The binding site on this DUF1579 domain-containing protein from Sphingomonadales poses a mixed chemical problem: a binder must cover hydrophobic side chains on the target's strands while accommodating the many carboxylates around them. The binder here is a nanobody (VHH), and numbering runs sequentially along each chain. All structures and binding effects come from computation, not experiment.

Target sequence: MNDPLDLNGVWYGRYDSRVEPQDNSFIALIEELGGALSGTISEPDGDGGIRRATISGRRTGQALYFVKQYSGLWTHAVQYSGRVDGEGLVVSGTWNLDWLTGGFEMQREKFSEEELEEDFEVEVVEPINLI

Starting nanobody: QVQLVESGGGSVQAGGSLRLSCAASGSTSSLILMAWFRQAPGKGREGVAVILLIIRYRDAVKGRFTISQDNAKNTLYLQMNSLKPEDTAMYYCAAESFSTFSLGGTLSERLAYWGQGTQVTVSS

Modelled complex:
């Protein structure tokens, strides 16, 4: 039986930011192996484009920590600390960048109410308009 | 604003194939999810296939339908093979972007953009 709290999957999220008061939504694709977290985050870039980051971190029980490392024109890294709920559906916590901090929450995408099932293994698909 | 226009519907005998297309236009740069839904007369709208970083299908269409996209053309496809009478429905293209994205609720309740639909009729 796989760990019911592991973070494998697609997550929808938002974070609070006083520096960027606009829509701070994101989508994450997370892999977890032996408590080690890796994956990618995609966020709106303000100009109608998408900015991307990688994540790297760990989960132990309900507690988790990861670093979001931006790439491309953005190069800074943000520290995230949080907890996954007992059902493995919601992660919430805080982010930190130097002295800046805020909250975040992400929710595992579940297609069960639409009776949609994964056809095979996780496959990263590029967003519709990347050019 | 995003506009979605479906095409490729029609009538076919059971066992046949159809390929649906959905052309997306407008502010498409931040689209994050695209999907096909269908609705038979007197029934609720139900999800058929979705692309959101990964691909998922309704169990009843697995192995018969294939969703794909062509980012150069901003077009979503649904290849439907081995069609059955129960596949008869109005088929809708739907999408979501970062700017219209919300948490909670069913997928059909969250999606912001919908086409007008294309009819698929499968006779026995």
């Amino acid at each position: 039986m796989n760990d019911p709290l592991d973070l494998n999957g697609v997550w929808y999220g938002r974070y609070d930011s006083r520096v960027e008061p606009q829509d701070n939504s994101f989508i994450a694709l997370i892999e977890e192996l032996g408590g080690a977290l890796s994956g990618t985050i995609s966020e709106p870039d303000g100009d109608g484009g998408i900015r991307r980051a990688t994540i790297s971190g760990r989960r132990t029980g309900q507690a988790l920590y990861f670093v979001k490392q931006y790439s491309g024109l953005w190069t800074h890294a943000v520290q995230y600390s949080g907890r996954v709920d007992g059902e493995g559906l919601v992660v919430s916590g805080t982010w930190n960048l130097d002295w800046l901090t805020g909250g975040f929450e992400m929710q595992r995408e579940k297609f069960s109410e639409e009776e949609l099932e994964e056809d095979f293994e996780v496959e990263v698909v590029e967003p519709i308009n990347l050019i | 604003q995003v506009q979605l226009v479906e095409s490729g519907g029609g009538s076919v005998q059971a066992g046949g194939s159809l390929r649906l297309s959905c052309a997306a236009s407008g502010s498409t740069s931040s689209l994050i999810l695209m999907a096909w839904f269908r609705q038979a007369p007197g029934k609720g709208r139900e999800g058929v296939a979705v692309i959101l970083l990964i691909i998922r299908y309704r169990d009843a269409v697995k192995g018969r339908f294939t969703i794909s996209q062509d980012n150069a053309k901003n077009t979503l496809y649904l290849q439907m093979n081995s069609l059955k009478p129960e596949d008869t429905a109005m088929y809708y293209c739907a999408a979501e972007s970062f700017s219209t994205f919300s948490l909670g609720g069913t997928l059909s309740e969250r999606l912001a953009y919908w086409g007008q639909g294309t009819q698929v009729t499968v006779s026995s």

Initially, CDR2 lies along target residues 114–119, CDR1 reaches target Gly48, and CDR3 covers target Tyr12 and Ile27. Each round modifies the running best, beginning with this design.

## Round 1: Arg56Tyr

Binder Arg56, in CDR2, rests against target Phe111, Leu116, Glu117 and Glu118. According to the prediction, the Arg56Tyr variant binds better than the running best, and it is carried forward. Tyrosine keeps these partners except Leu116, and neighbouring binder Ile55 gains a backbone hydrogen bond with target Asp119. The ring may suit Phe111 and help align the two backbones.

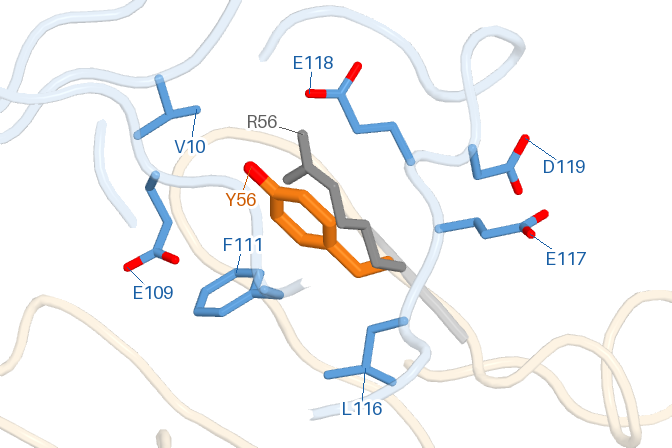
Arg56Tyr near target Phe111, Glu117 and Glu118, with the old side chain gray, the new one orange and target residues blue. Each close-up shows one of several predicted models, with close polar atoms joined by dashes; the text follows the consensus of the predictions, so the two can differ.

## Round 2: Leu103Pro

Proline replaces CDR3 Leu103, which contacts target Tyr12 and Gln107. The predicted outcome is a steep decline in binding, and the swap is dropped. No reliable binding arrangement emerges. Proline may both sacrifice leucine's packing and distort the loop.

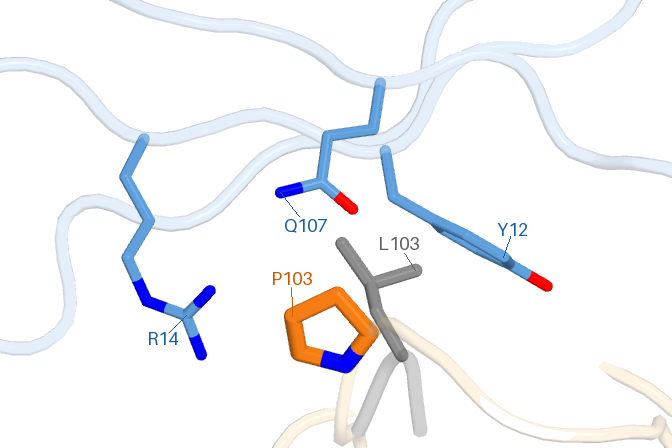
Leu103Pro beside target Tyr12, Arg14 and Gln107.

## Round 3: Tyr56Arg+Phe101Leu+Leu103Pro

Binder Tyr56 touches target Phe111, Glu117 and Glu118, while CDR3 Phe101 and Leu103 share target Tyr12. Judged against the running best, this variant's modelled hold is far looser, and it is discarded. Its placement is uncertain. The proline alone could account for the loss, so the effect of Phe101Leu remains unknown.

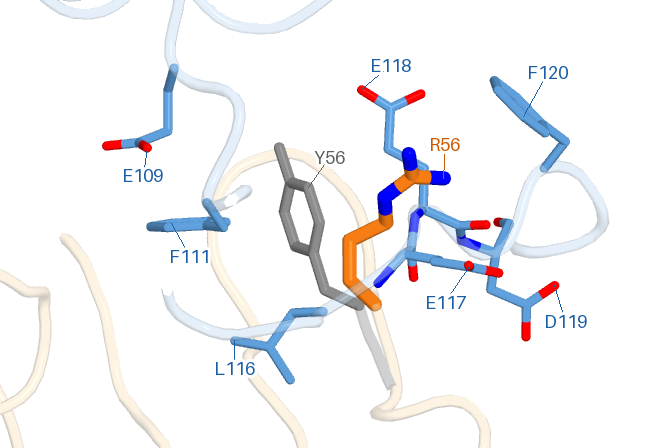
Tyr56Arg, superimposed on the earlier design's pose, near target Phe111, Glu117 and Glu118.

## Round 4: Ser29Arg+Leu53Glu+Asp59Arg

CDR1 Ser29 hydrogen-bonds to the backbone of target Gly48. In CDR2, Leu53 covers a patch including target Ile27 and Leu29, and Asp59 sits near the like-charged target Glu117. The variant is predicted to bind better and becomes the running best.

Arg29 forms a salt bridge with target Asp45 and a hydrogen bond to the Asp47 backbone. Glu53 retains the Ile27 and Leu29 contacts while hydrogen-bonding to target Ser42, and Arg59 replaces repulsion with a salt bridge to Glu117. Better charge pairing is a plausible cause, though no swap is isolated.

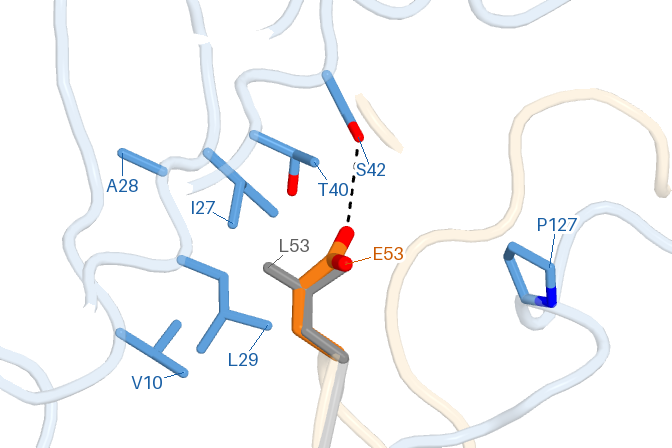
Leu53Glu among target Ile27, Leu29, Thr40 and Ser42.

## Round 5: Leu33Ile+Tyr56Leu+Tyr57Trp

These swaps alter binder Leu33 and Tyr56, both against target Phe111, and Tyr57, whose backbone pairs with target Glu117. The computed result is a large decline in binding, so none is kept. The binder shifts: Ile33 meets target Tyr12, Leu56 reaches target Phe120 and Val122, and Trp57 only grazes the surface. Binder Ile55 now pairs with target Glu123 instead of Asp119, suggesting that CDR2 has slipped out of its favored register.

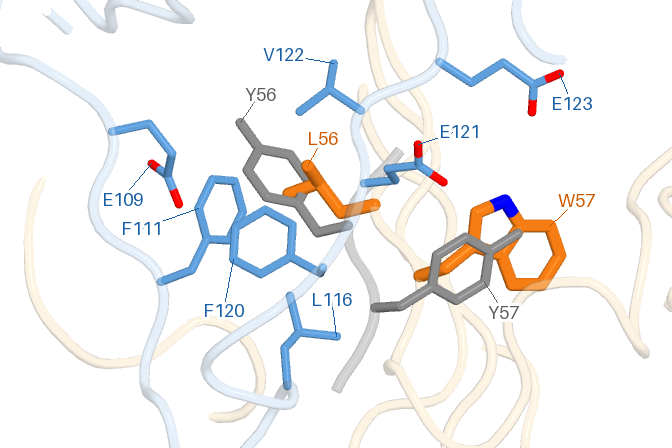
Tyr56Leu+Tyr57Trp near target Phe111, Phe120 and Val122.

## Round 6: Ile51Glu+Tyr56Gln+Leu103Phe

Binder Ile51, Tyr56 and Leu103 lie against target Ile128, Phe111 and Tyr12, respectively. The variant's predicted hold is much looser than that of the running best, which stands. The complex is too uncertain for contacts to explain this, although polar groups facing Ile128 and Phe111 could be costly.

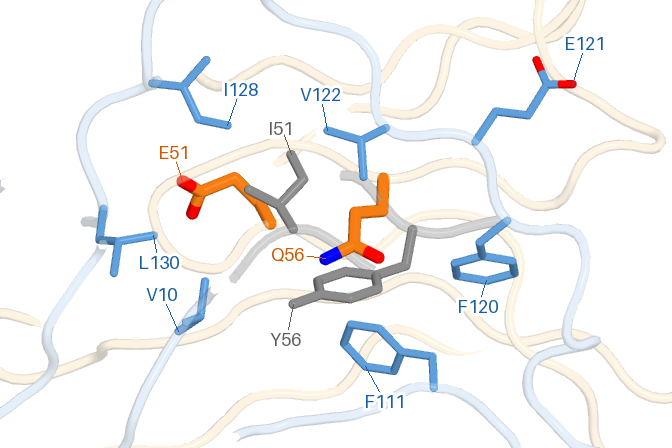
Ile51Glu+Tyr56Gln with target Phe111, Ile128 and Leu130.

## Round 7: Ser30Gly

CDR1 Ser30 only brushes target Gly48 and Ile50. According to the prediction, Ser30Gly binds about as well as the running best, and it is not adopted. Gly30 makes a backbone hydrogen bond with Gly48, a gain perhaps offset by glycine's flexibility.

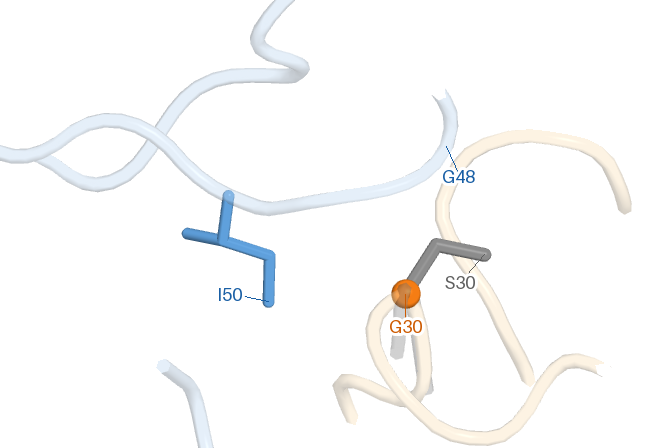
Ser30Gly beside target Gly48 and Ile50.

## Round 8: Ser30Gly+Phe98Leu+Thr100Asn

Ser30Gly returns with two CDR3 swaps. Binder Phe98 spans target residues 25–27, 42–44 and Ile50, whereas Thr100 has no stable partner. The predicted outcome is an improvement, and all three swaps enter the running best.

Leu98 gives up target Ser25 and Ile27 but keeps the rest, Gly30 again bonds to Gly48, and Asn100 stays unengaged. Binder Thr28 and Arg29 gain contacts at the target's terminal Ile131. Since Ser30Gly alone is neutral, the CDR3 swaps probably contribute, alone or together with it.

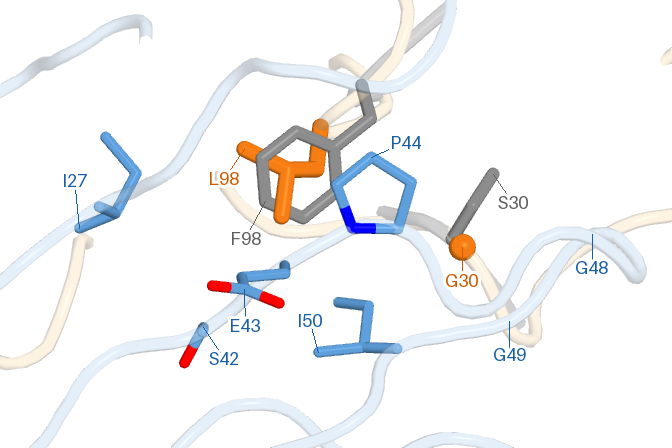
Ser30Gly+Phe98Leu near target Ser42, Pro44, Gly48 and Ile50.

## Round 9: Leu33Met

CDR1 Leu33 now makes only glancing contact with target Phe111 and Ile128. Judged against the running best, the Leu33Met variant's computed hold is neither appreciably firmer nor looser, so leucine stays. Met33 settles against Phe111, but binder Thr28 loses its hydrogen bond to target Ile131, and the two effects may cancel.

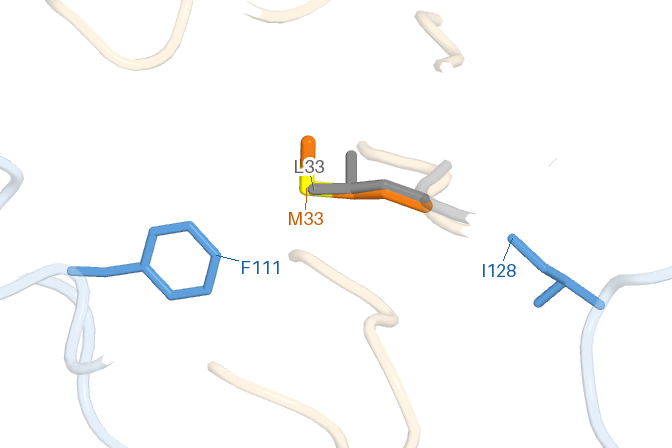
Leu33Met with target Phe111 and Ile128.

## Round 10: Ile54Val+Ile55Ala+Leu98Phe

Binder Ile54 contacts target Val10, Leu29 and Glu118; Ile55 contacts target Asp119 and Val125; and Leu98 sits by target Pro44. The variant is predicted to bind far worse than the running best and is set aside. Val54 loses Val10, and Ala55 keeps only its backbone bond to Asp119. Phe98 regains its wider footprint, while CDR1 releases the target's tail. Thinner CDR2 packing, the returning ring or both may be responsible.

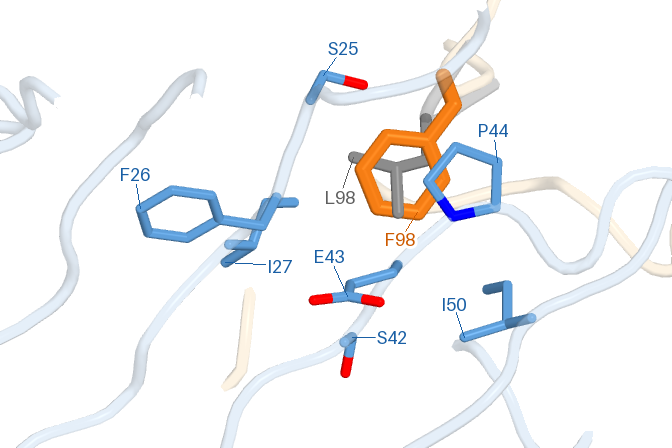
Leu98Phe among target Ser25, Phe26, Ile27 and Pro44.

## Round 11: Ile32Trp

Tryptophan replaces CDR1 Ile32, which lies against target Ile27 and Ile50. Modelled binding declines sharply, and isoleucine is retained. Trp32 touches the same residues, but binder Ile51, Gln69 and Asn71 lose interactions with target residues 127–129. The bulky indole may wedge the partners apart.

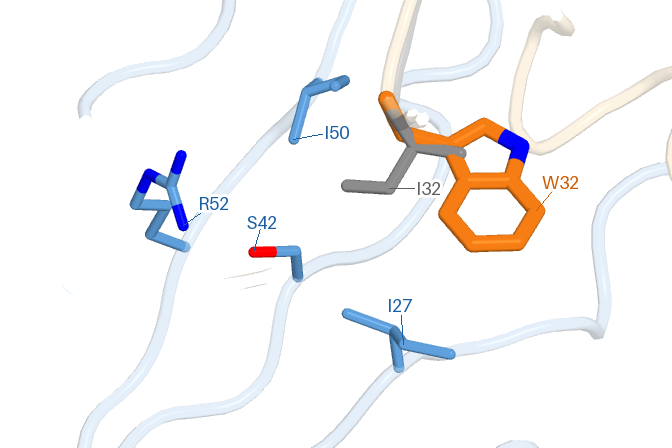
Ile32Trp near target Ile27, Ser42, Ile50 and Arg52.

## Round 12: Ile32Met+Glu53Tyr+Ser102Ala

Binder Ile32 and Glu53 both touch target Ile27, with Glu53 now also salt-bridged to target Arg52; CDR3 Ser102 skims target Tyr12. The variant's expected hold is looser, leaving the running best unchanged. Met32 loses target Ile50, and Ala102 has no lasting contact. Tyr53 packs more widely but forfeits the salt bridge. The added packing apparently fails to repay the combined losses.

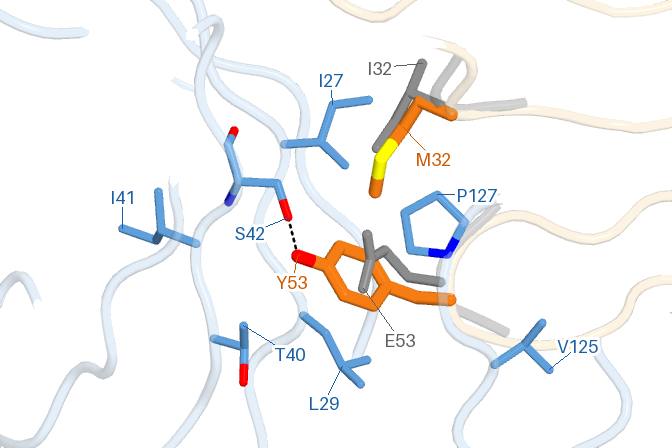
Ile32Met+Glu53Tyr near target Ile27, Leu29, Ser42 and Val125.

## Round 13: Leu33Thr+Tyr56Gly+Tyr57Val

Binder Leu33 borders target Phe111, Tyr56 covers it while hydrogen-bonding to the target Glu109 backbone, and Tyr57 lies on target Asp119. According to the prediction, this variant binds far worse than the running best, and it is dropped. It cannot be placed with confidence. Removing both rings plausibly deprives CDR2 of packing and shape.

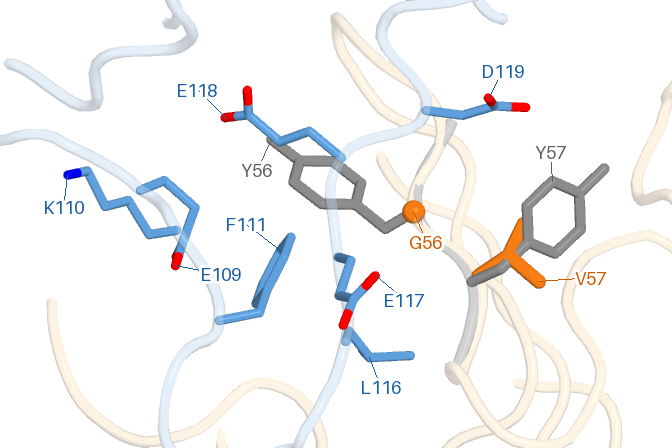
Tyr56Gly+Tyr57Val, superimposed on the earlier design's pose, near target Phe111, Glu117 and Asp119.

## Round 14: Arg29Gln+Tyr57Val+Arg110Lys

These swaps alter binder Arg29 and Arg110, salt-bridged to target Asp45 and Glu109 respectively, and Tyr57, paired with target Glu117. The computed outcome is a decline in binding, and the running best stands. Val57 preserves the tyrosine's contacts, but Gln29 merely touches target Gly48, and Lys110 finds no steady partner. The lost salt bridges are the likeliest explanation.

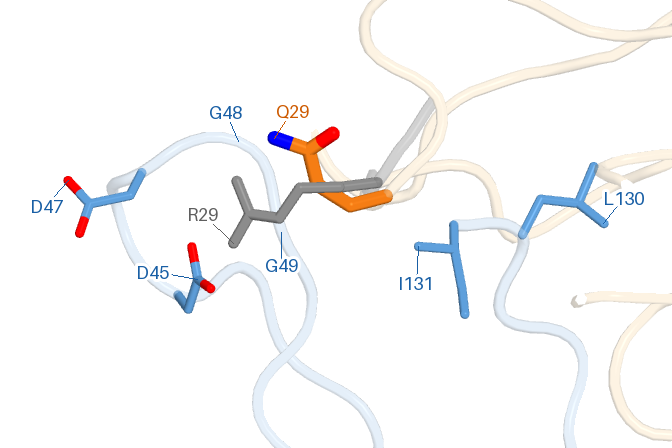
Arg29Gln beside target Asp45, Asp47, Gly48 and Ile131.

## Round 15: Tyr56Arg

This swap restores arginine at binder position 56, where tyrosine engages target Glu109, Phe111, Glu117 and Glu118. Judged against the running best, the predicted hold is looser, so tyrosine stays. Arg56 gains a salt bridge to Glu118 but lacks the bond to Glu109, and binder Thr28 leaves the target's tail. As in round 1, the ring appears more useful here than a positive charge.

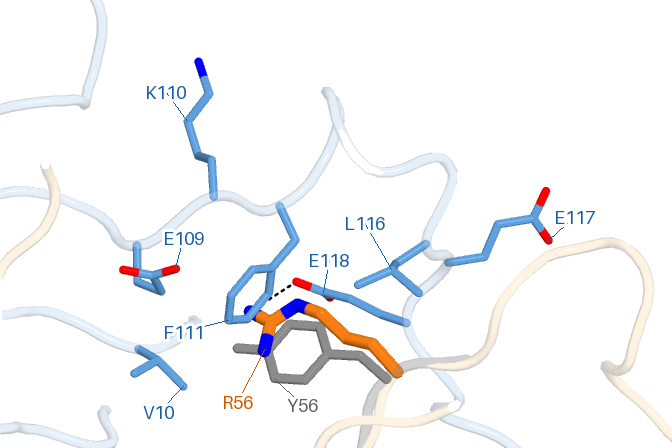
Tyr56Arg near target Glu109, Phe111, Glu117 and Glu118.

## The resulting design

The overall best is the round 8 design, predicted to bind far better than the start, with a confidently modelled interface. It carries Ser29Arg+Ser30Gly+Leu53Glu+Arg56Tyr+Asp59Arg+Phe98Leu+Thr100Asn.

Final nanobody: QVQLVESGGGSVQAGGSLRLSCAASGSTRGLILMAWFRQAPGKGREGVAVILEIIYYRRAVKGRFTISQDNAKNTLYLQMNSLKPEDTAMYYCAAESLSNFSLGGTLSERLAYWGQGTQVTVSS

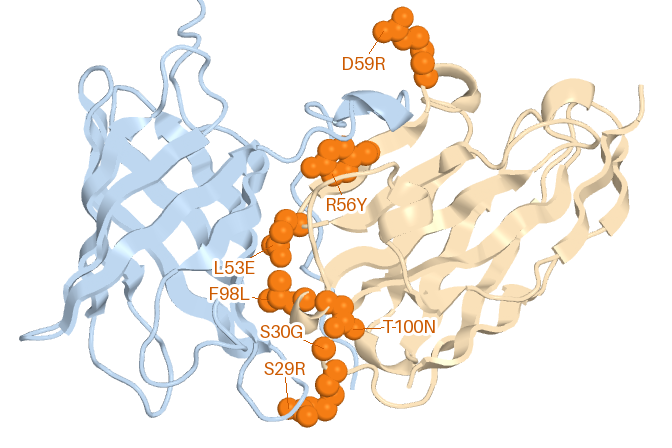
The final complex, with the target pale blue, the binder pale orange and side chains that differ from the start as orange spheres.

The predictions favor a CDR2 whose backbone at positions 55 and 57 pairs with target Asp119 and Glu117, with Tyr56 against target Phe111. Single swaps support that tyrosine over arginine, binder Ile32 over tryptophan at target Ile27 and Ile50, and binder Leu103 over proline at target Tyr12.

Combined swaps give less direct support to hydrophobic bulk at binder positions 51, 54 and 55, and to leucine at 98. They also suggest matched charges: binder Arg29, Arg59 and Arg110 facing target Asp45, Glu117 and Glu109, and binder Glu53 facing target Arg52. The predictions disfavor trimming CDR2, crowding position 32, placing proline at 103 and giving up those salt bridges.